Designing an antibody Fv against a putative transcriptional regulator

The target is a putative transcriptional regulator, possibly just one domain of the full protein. The site in question combines a helical surface, where hydrophobic side chains lie beside charged ones, with a loop near the N-terminus.

Target sequence: MNANLAPKKLRVRASVLDQARRLCGFTSDEQLGAELGLSSTTVRNLRHGRTSPTLITALKISRLAGVPIEGLIVEQADESAPAA

Starting Fv: VH: EVQLVESGPALVKPTQTLTLTCSFSGFSLSTLGVILSWIRQPPGKALEWLALILKLSNDYYITYSSSLKTRLTISKDTSKSQVVLTMTNMDPVDTATYYCARSLPDFKYNSYYVDLWGRGTLVTVSS VL: QPVLTQPPSASGTPGQRVTISCSGSSSNIGDGGVSWYQQVPGTAPKLLIYGNSDRPSGVPDRFSGSKSATSASLAISGLQSEDEADYYCAATDNSLGSAVVFGGGTKLTVL

Co-folded model of the target and the binder:
């Protein structure tokens, strides 16, 4: 039994949003936002790392981008974007 | 055949730790977005969400009510269809019916809803 | 402390229509779908409405739901004595994570 799980946090990278746009044929964050049920401002905030998605939003992005939900999860202490 | 059943002690003394088990059947936590939650209800009072667990491929996503998080732990027995809640330092104000519940995602409306409730188990905290 | 506000009680006579309100915020009802639960005394809650207005199989169409801005309403038409129960609204609150949050409940009395 695994009782000692670290807290987790949802994060969406810009590359994941770009892949969702590519796979759906969208040319703007406004089109992506319409599909997600989000304003373009919300999509831009996610893109720039200013906000975390809700679990539902993360699940929707996972489906559209073809990225497993685990690719949208970070450990509590692992908040840094890749510096590379 | 989809079922949730809560089990645990009916009586707990103040300061003791409560351990509750949710046994589930007829569905898998591996289904996309399915959440299992603990919800309690003091007699004659409102429903209060306590904690949730979501299965990931190789791990779990867990959150707790902010007011109770220092007292709550969810664990999972990987060999059984069971989720366990522990709550430390019980007090008479924690007397409530404790429910295990399944929530499903509604992608159209960006929300979760509880589609299945266990029958609940009454836990009385008294000397 | 309930996140969503409901009147503590409501009443109606058999055959009439009763509405129960649920007041929230932009971070919950404003952003997402509302669900409603019926709880007959001594029993577990039961889903009545999800997605603002959708009924699961087995729930009669005299139960209906609606949402406007940050508020939601449950309507019960053709009121029957077995509708006497507690009713809870619920939503996902984005400021509190993905948890389902509940209203304080409304006790419906059928006169």
């Amino acid at each position: 039994m695994n009782a000692n799980l670290a807290p987790k946090k949802l994060r969406v990278r810009a590359s994941v949003l770009d892949q969702a746009r590519r796979l759906c044929g969208f040319t703007s964050d406004e089109q992506l936002g319409a599909e997600l049920g989000l304003s373009s401002t919300t999509v831009r905030n996610l893109r720039h790392g200013r906000t975390s998605p809700t679990l539902i939003t993360a699940l929707k992005i996972s489906r559209l981008a073809g990225v497993p939900i685990e690719g949208l999860i970070v450990e509590q202490a692992d908040e840094s974007a890749p510096a590379a | 055949e989809v079922q949730l059943v809560e089990s645990g002690p009916a009586l707990v003394k103040p300061t003791q730790t409560l351990t509750l088990t949710c046994s589930f059947s007829g569905f898998s936590l591996s289904t996309l977005g399915v959440i299992l939650s603990w919800i309690r209800q003091p007699p004659g009072k409102a429903l209060e969400w306590l904690a949730l667990i979501l299965k990931l491929s190789n791990d779990y996503y867990i959150t707790y009510s902010s007011s109770l998080k220092t007292r709550l732990t969810i664990s999972k027995d990987t060999s059984k269809s069971q989720v366990v809640l522990t709550m430390t330092n019980m007090d008479p104000v924690d007397t409530a019916t404790y429910y295990c519940a399944r929530s499903l995602p509604d992608f159209k409306y960006n929300s979760y809803y509880v589609d299945l409730w266990g029958r609940g188990t009454l836990v009385t905290v008294s000397s | 402390q309930p996140v969503l506000t409901q009147p503590p009680s409501a009443s109606g006579t058999p055959g009439q229509r009763v509405t129960i309100s649920c007041s929230g915020s932009s971070s919950n009802i404003g952003d997402g779908g509302v669900s409603w639960y019926q709880q007959v005394p001594g029993t577990a809650p039961k889903l009545l409405i999800y997605g603002n207005s959708d009924r699961p199989s087995g729930v009669p169409d005299r139960f209906s739901g609606s949402k406007s801005a940050t508020s939601a309403s449950l309507a019960i038409s053709g009121l029957q004595s077995e509708d006497e129960a507690d009713y809870y609204c619920a939503a996902t609150d984005n400021s509190l994570g993905s948890a389902v949050v509940f209203g304080g409940g409304t006790k419906l009395t059928v006169l």

All structures and effects on binding here are computed, so treat them as plausible estimates rather than measurements. Numbering runs sequentially along each chain. Binder residues carry the label VH or VL, and unlabelled residues belong to the target.

At the start, VH CDR-H3 lies against target Leu55, Ile56, Leu59, Lys60 and Arg63, while CDR-H2 reaches Leu5, Lys8, Leu55 and Glu70. Each variant is compared with the parent sequence, meaning the best design so far.

We begin with VH p.Leu56Trp/p.Asp106Tyr/p.Phe107Tyr. VH Leu56 in CDR-H2 rests on Glu70. In CDR-H3, VH Asp106 grazes Ile56, and VH Phe107 lies against Ile56, Leu59, Lys60 and Arg63, with a backbone hydrogen bond to Lys60. If these mutations are introduced, the predicted verdict is a large impairment. The variant has no reliable placement on the target. Three larger side chains may crowd the interface, but we cannot blame any one of them.

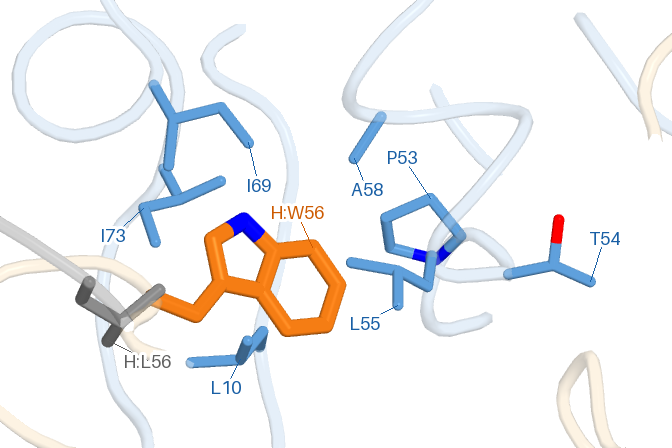
VH p.Leu56Trp near target Leu10, Leu55, Ile69 and Ile73, with the old side chain in gray, the new one in orange and target residues in blue. Each close-up shows one of several predicted models, with close polar atoms joined by dashes; some don't hold up in repeat predictions, and the text doesn't count them.

Next, VL p.Ser98Asp changes a CDR-L3 serine that only brushes Leu55. Modelling suggests better binding, and this becomes the parent sequence. VL Asp98 sits against Thr54 and Leu55 and hydrogen bonds to the Leu55 backbone, although VH Ile35 loses its packing on Leu55. Leu55 lies at the start of a helix, where free backbone amides make good partners for a carboxylate, which probably explains the gain.

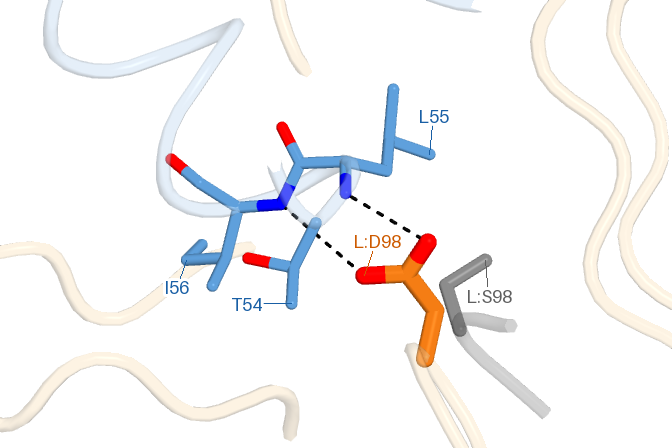
VL p.Ser98Asp beside target Thr54, Leu55 and Ile56.

VH p.Ser111Trp replaces a CDR-H3 serine in marginal contact with Ile56. The computed effect on binding is strongly unfavorable. The tryptophan makes no more of Ile56 than the serine does, and VH Leu56 picks up Ile69. These contacts do not explain the loss; perhaps the loop accommodates the large ring poorly.

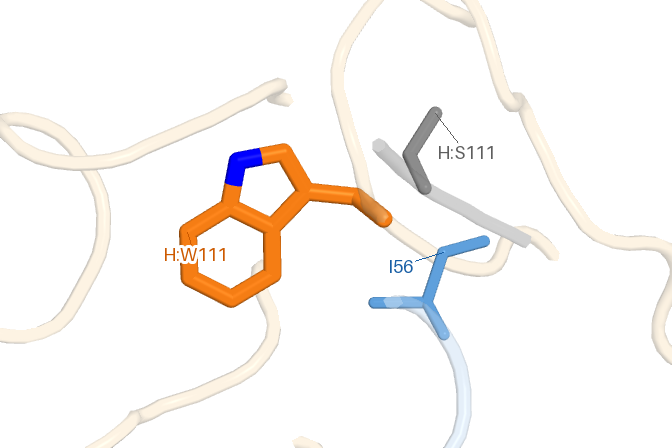
VH p.Ser111Trp next to target Ile56.

Its neighbour VH Tyr112 covers Leu55 and Ile56 and hydrogen bonds to the Ile56 backbone. VH p.Tyr112Asn is predicted to weaken binding greatly. Asparagine hardly reaches Ile56, VL Asp98 loses its hydrogen bond and its contact with Thr54, and VH Tyr61 leaves Ile73. A short polar side chain seems unable to cover this hydrophobic patch or support the contacts around it.

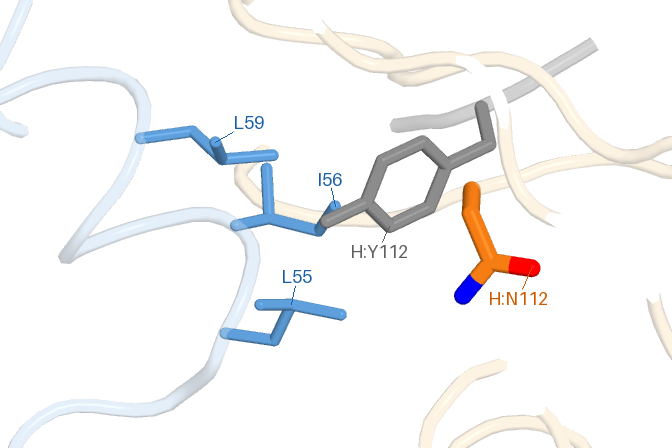
VH p.Tyr112Asn with target Leu55, Ile56 and Leu59.

VH p.Leu56Arg returns to CDR-H2, where the leucine now touches Lys8, Glu70 and Ile73. This variant is expected to be a far weaker binder than the parent sequence, and no dependable pose emerges. Arginine might in principle pair with Glu70, but its bulky guanidinium group may fit badly among the nearby hydrophobic residues.

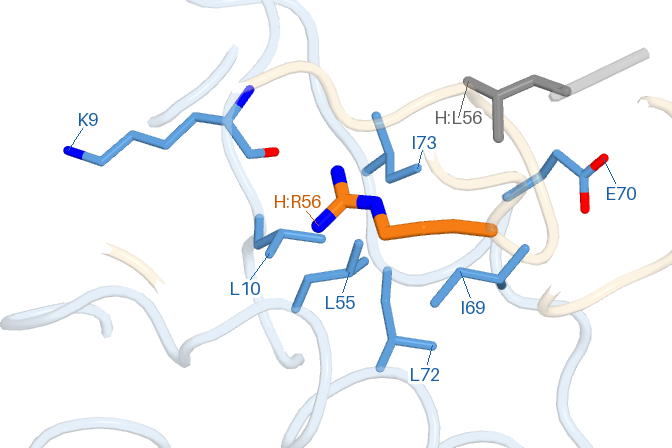
VH p.Leu56Arg, laid onto the parent's pose, near target Leu10, Ile69, Glu70 and Ile73.

Consider VH p.Leu32Phe/p.Lys55Ser together with VL p.Asp31Ala, in CDR-H1, CDR-H2 and CDR-L1 respectively. None of the old residues holds a steady target contact in the parent sequence. With all three introduced, the predicted verdict is improvement, and they are carried forward. VH Phe32 settles on Leu59 and Arg63, while the other two stay clear of the target. VH Phe107 gives up Ile56, and VH Asn110 loses a hydrogen bond to the Leu36 backbone. An aromatic ring suits both a leucine and the flat face of an arginine, though this variant alone cannot assign the credit.

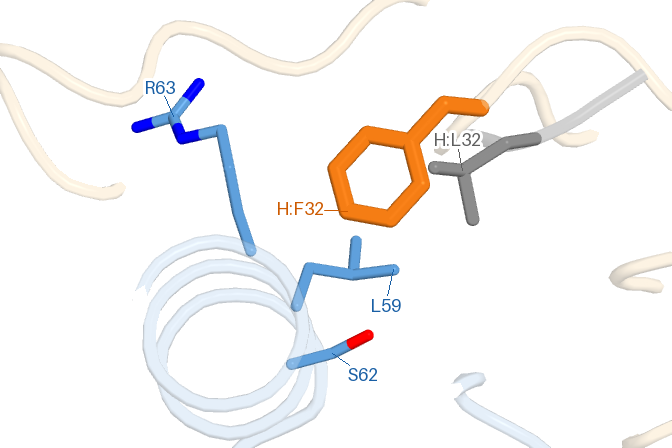
VH p.Leu32Phe beside target Leu59, Ser62 and Arg63.

In the new parent sequence, VH Leu56 contacts Glu70 and Ile73. Modelling VH p.Leu56Lys suggests essentially unchanged binding, so leucine stays. The lysine lies along Ile69 and Glu70 without forming a salt bridge. VH Asp59 gains Glu70, and framework residues VH Ser75 and VH Lys76 reach Ala3 and Leu5. Positive charge alone therefore seems not to explain the arginine result: lysine's slimmer chain may stand in for leucine, although the parent also differs.

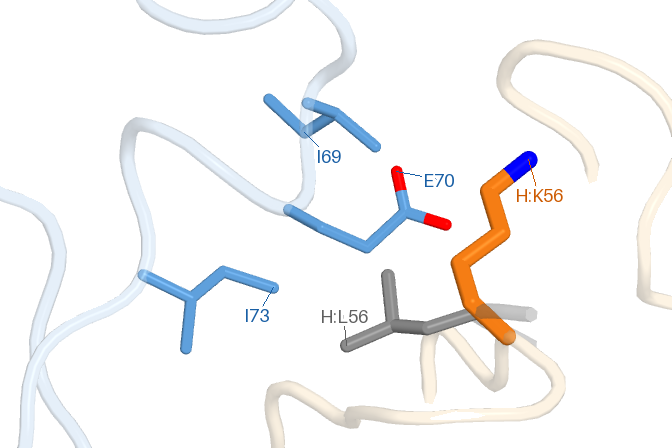
VH p.Leu56Lys with target Ile69, Glu70 and Ile73.

VH p.Tyr112Leu puts an aliphatic side chain in place of the ring covering Leu55 and Ile56. Its computed effect on binding is unfavorable. The leucine keeps only Ile56, and the pose shifts. VH Leu52 meets Leu55, while VH Asn110 trades its packing on Ile56 for the Leu36 backbone hydrogen bond. Since leucine costs less than asparagine did, hydrophobicity probably helps, but spanning both target residues seems to need tyrosine's reach.

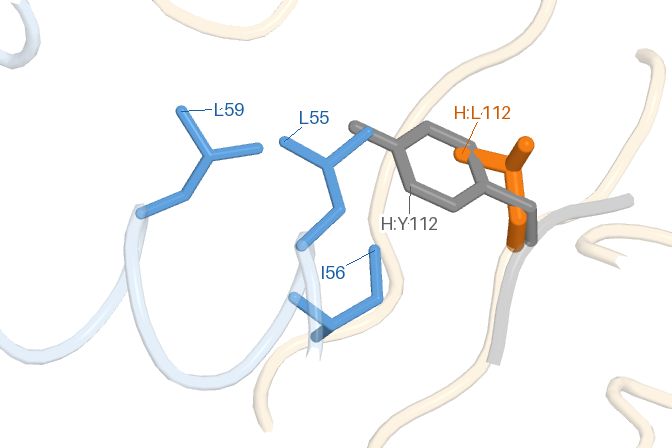
VH p.Tyr112Leu with target Leu55, Ile56 and Leu59.

Now take VH p.Ile35Thr/p.Asp59Gln/p.Tyr61Asp. VH Ile35 in CDR-H1 skims Leu55. In CDR-H2, VH Asp59 forms a salt bridge with Lys8, and VH Tyr61 lies against Lys8, Leu10, Leu55 and Ile73. The combination is predicted to weaken binding greatly. The threonine loses contact, the glutamine only grazes Lys8, and the new aspartate retains just Leu55. The pose moves, bringing VH Pro105 onto Leu59 and taking VH Tyr112 off Leu55. Losing the salt bridge and the aromatic cover could both contribute.

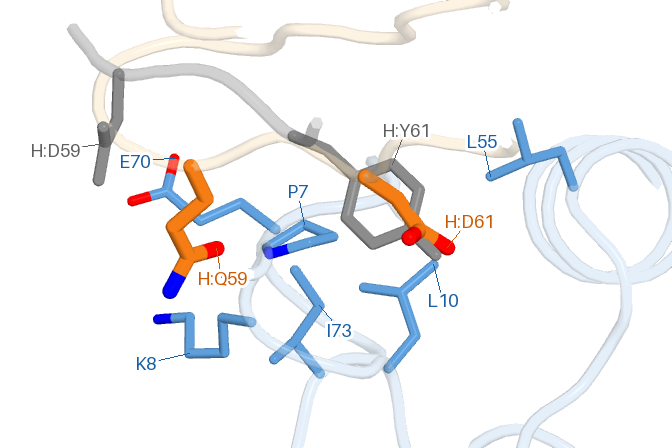
VH p.Tyr61Asp/p.Asp59Gln among target Lys8, Leu10, Leu55 and Ile73.

VH Leu54, also in CDR-H2, lightly touches Leu55 and Ile69. The VH p.Leu54Glu variant is expected to bind far more weakly than the parent sequence, and its position on the target is uncertain. A carboxylate here would presumably shed water without finding a polar partner. Even a lightly contacting position can restrict the chemistry allowed.

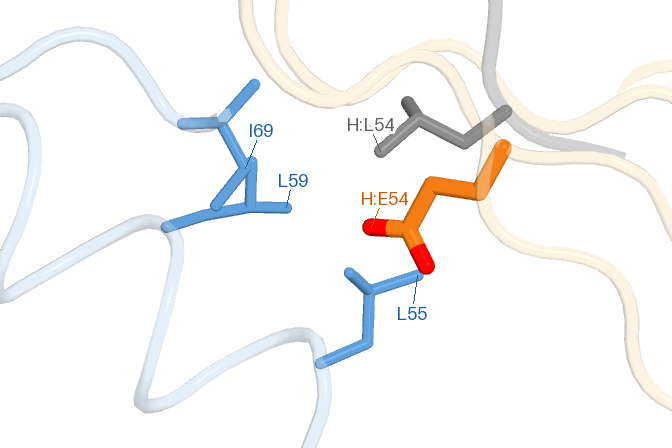
VH p.Leu54Glu, laid onto the parent's pose, near target Leu55, Leu59 and Ile69.

VH p.Phe32Leu restores the original residue in place of the ring on Leu59 and Arg63. If it is introduced, the predicted verdict is impairment. Leucine holds Leu59 but misses Arg63, while VH Asn110 regains its bond to the Leu36 backbone. This reversal isolates the phenylalanine and supports its part in the earlier gain, probably through the contact with Arg63.

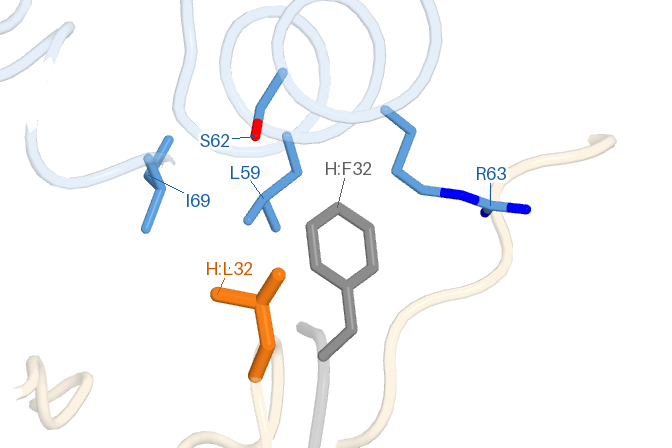
VH p.Phe32Leu beside target Leu59, Arg63 and Ile69.

The next variant combines VH p.Asn110Asp/p.Tyr112His with VL p.Ser98Asp's replacement, VL p.Asp98Thr. VH Asn110 in CDR-H3 touches Ile56 and hydrogen bonds to Lys60, VH Tyr112 covers Leu55 and Ile56, and VL Asp98 bonds to the Leu55 backbone. Modelling suggests much poorer binding. VH Asp110 turns to hydrogen bond with Thr54 and Thr57, VH His112 keeps only Ile56, and VL Thr98 preserves the backbone bond. VH Phe107 loses its bond to Lys60, although it, VH Pro105 and VH Leu54 gain packing. Releasing Lys60 and uncovering Leu55 are plausible costs, but we cannot separate them.

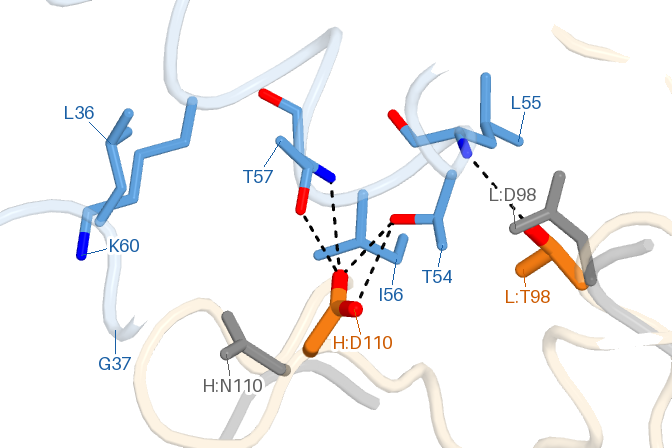
VH p.Asn110Asp and VL p.Asp98Thr near target Thr54, Leu55, Ile56, Thr57 and Lys60.

VH p.Asp59Ser changes the salt bridge partner of Lys8 on its own. The computed effect on binding is unfavorable. Serine scarcely meets Lys8. As glutamine also failed to hold this lysine, the negative charge is probably what matters.

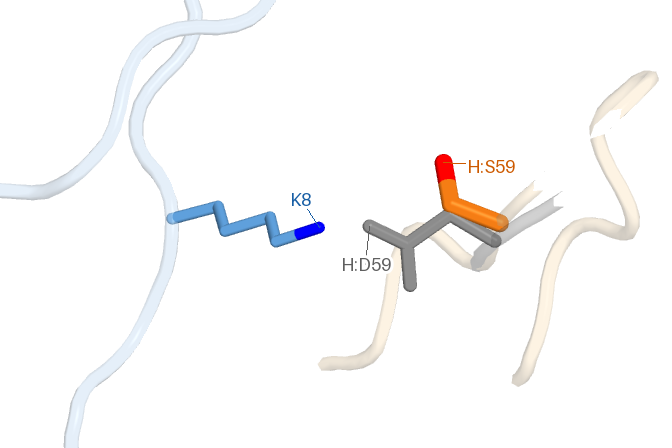
VH p.Asp59Ser opposite target Lys8.

VH p.Asn58Thr with VL p.Val34Ala/p.Val100Glu alters CDR-H2, CDR-L1 and CDR-L3 residues that have no steady target contact. Together they are predicted to strengthen binding, giving a new parent sequence. VH Thr58 just brushes Glu70, and neither VL position engages the target. Elsewhere, VH Lys76 reaches Leu5 and VH Asn110 bonds to the Leu36 backbone. The effect may be indirect, through loop shape, and no single mutation can be credited.

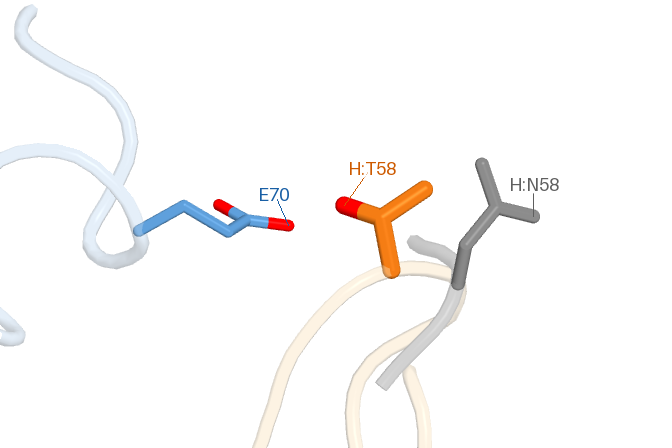
VH p.Asn58Thr near target Glu70.

Now consider VH p.Phe32Lys/p.Asp106Gly with VL p.Gly97Ser. VH Phe32 rests on Leu59 and Arg63, VH Asp106 has no steady contact, and VL Gly97 in CDR-L3 grazes Thr54. This variant is expected to be a far weaker binder than the parent sequence. VH Lys32 and VL Ser97 make no lasting contact, and VH Gly106 only skims Ile56. CDR-H2 rearranges: VH Ser57 hydrogen bonds to Glu70, VH Leu56 moves from Ile69 to Ile73, and VH Asp59 and VH Tyr60 leave Ile73 and Leu5. Replacing the ring with a positive charge near Arg63 is a likely cost, though the other mutations may share the blame.

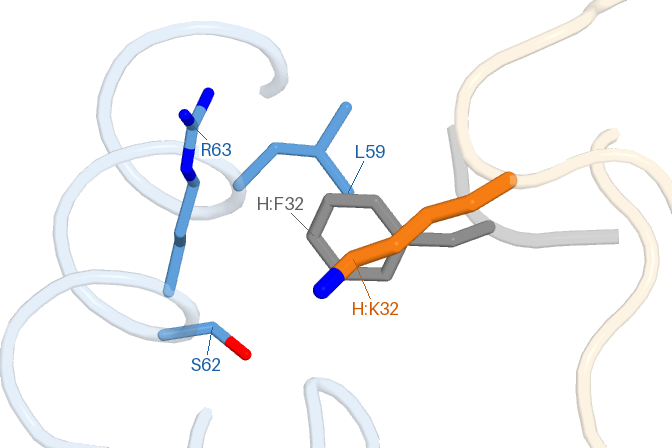
VH p.Phe32Lys beside target Leu59, Ser62 and Arg63.

VH p.Tyr61Val replaces the ring lying across Lys8, Lys9, Leu10 and Leu55. If it is introduced, the predicted verdict is a large impairment. Valine keeps the leucines but loses the lysines. VH Tyr60 lets go of Ala6, including its backbone hydrogen bond, and VH Asp59 leaves Ile73. New contacts with Glu70, Lys8 and Leu59 elsewhere do not compensate. Tyrosine's length apparently helps hold the N-terminal loop alongside the helical surface.

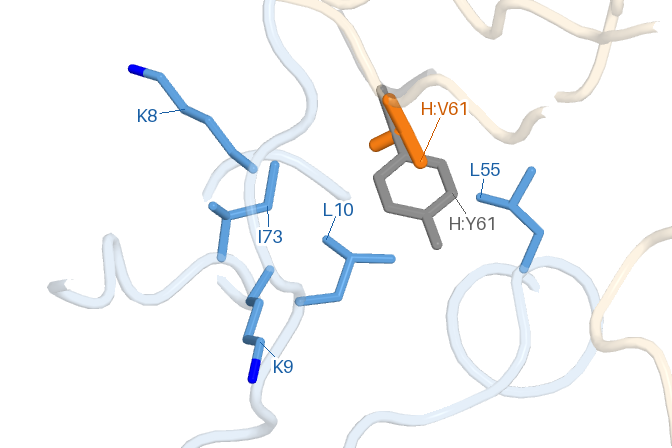
VH p.Tyr61Val among target Lys8, Lys9, Leu10 and Leu55.

The best design overall carries VH p.Leu32Phe/p.Lys55Ser/p.Asn58Thr and VL p.Asp31Ala/p.Val34Ala/p.Ser98Asp/p.Val100Glu. It is predicted to bind far better than the starting Fv, with a confidently modelled interface.

Final Fv: VH: EVQLVESGPALVKPTQTLTLTCSFSGFSLSTFGVILSWIRQPPGKALEWLALILSLSTDYYITYSSSLKTRLTISKDTSKSQVVLTMTNMDPVDTATYYCARSLPDFKYNSYYVDLWGRGTLVTVSS VL: QPVLTQPPSASGTPGQRVTISCSGSSSNIGAGGASWYQQVPGTAPKLLIYGNSDRPSGVPDRFSGSKSATSASLAISGLQSEDEADYYCAATDNSLGDAEVFGGGTKLTVL

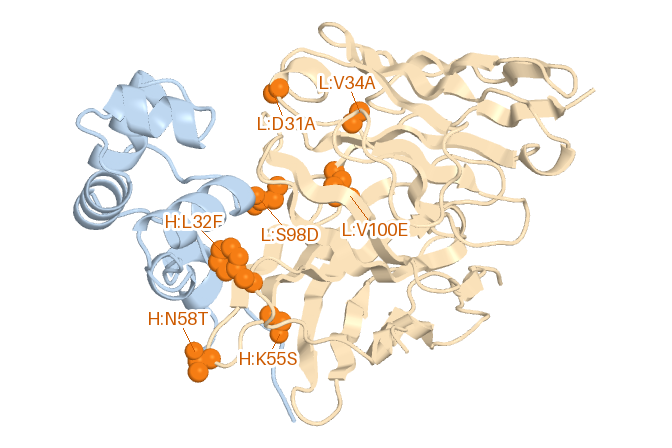
The whole final complex, with the target in pale blue, the binder in pale orange and side chains that differ from the start as orange spheres.

What does this target want? On its helical surface, the predictions favor aromatic cover: VH Tyr112 over Leu55 and Ile56, and VH Phe32 over Leu59 and Arg63. VH Phe107 and VH Asn110 hold Lys60, although neither is tested alone. VH Leu54 suits its hydrophobic surroundings, and VH position 56 accepts leucine or lysine beside Ile69 and Glu70. Along the N-terminal loop, VH Tyr61 bridges to Leu55, while VH Tyr60 and the framework hold Leu5 and Ala6. Acidic side chains are favored where they have a partner, as VH Asp59 has in Lys8 and VL Asp98 has in the Leu55 backbone.

The predictions argue against shrinking the aromatics at VH positions 32, 61 and 112 or removing the charge at VH position 59. They also disfavor glutamate at VH position 54, arginine at VH position 56 and tryptophan at VH position 111.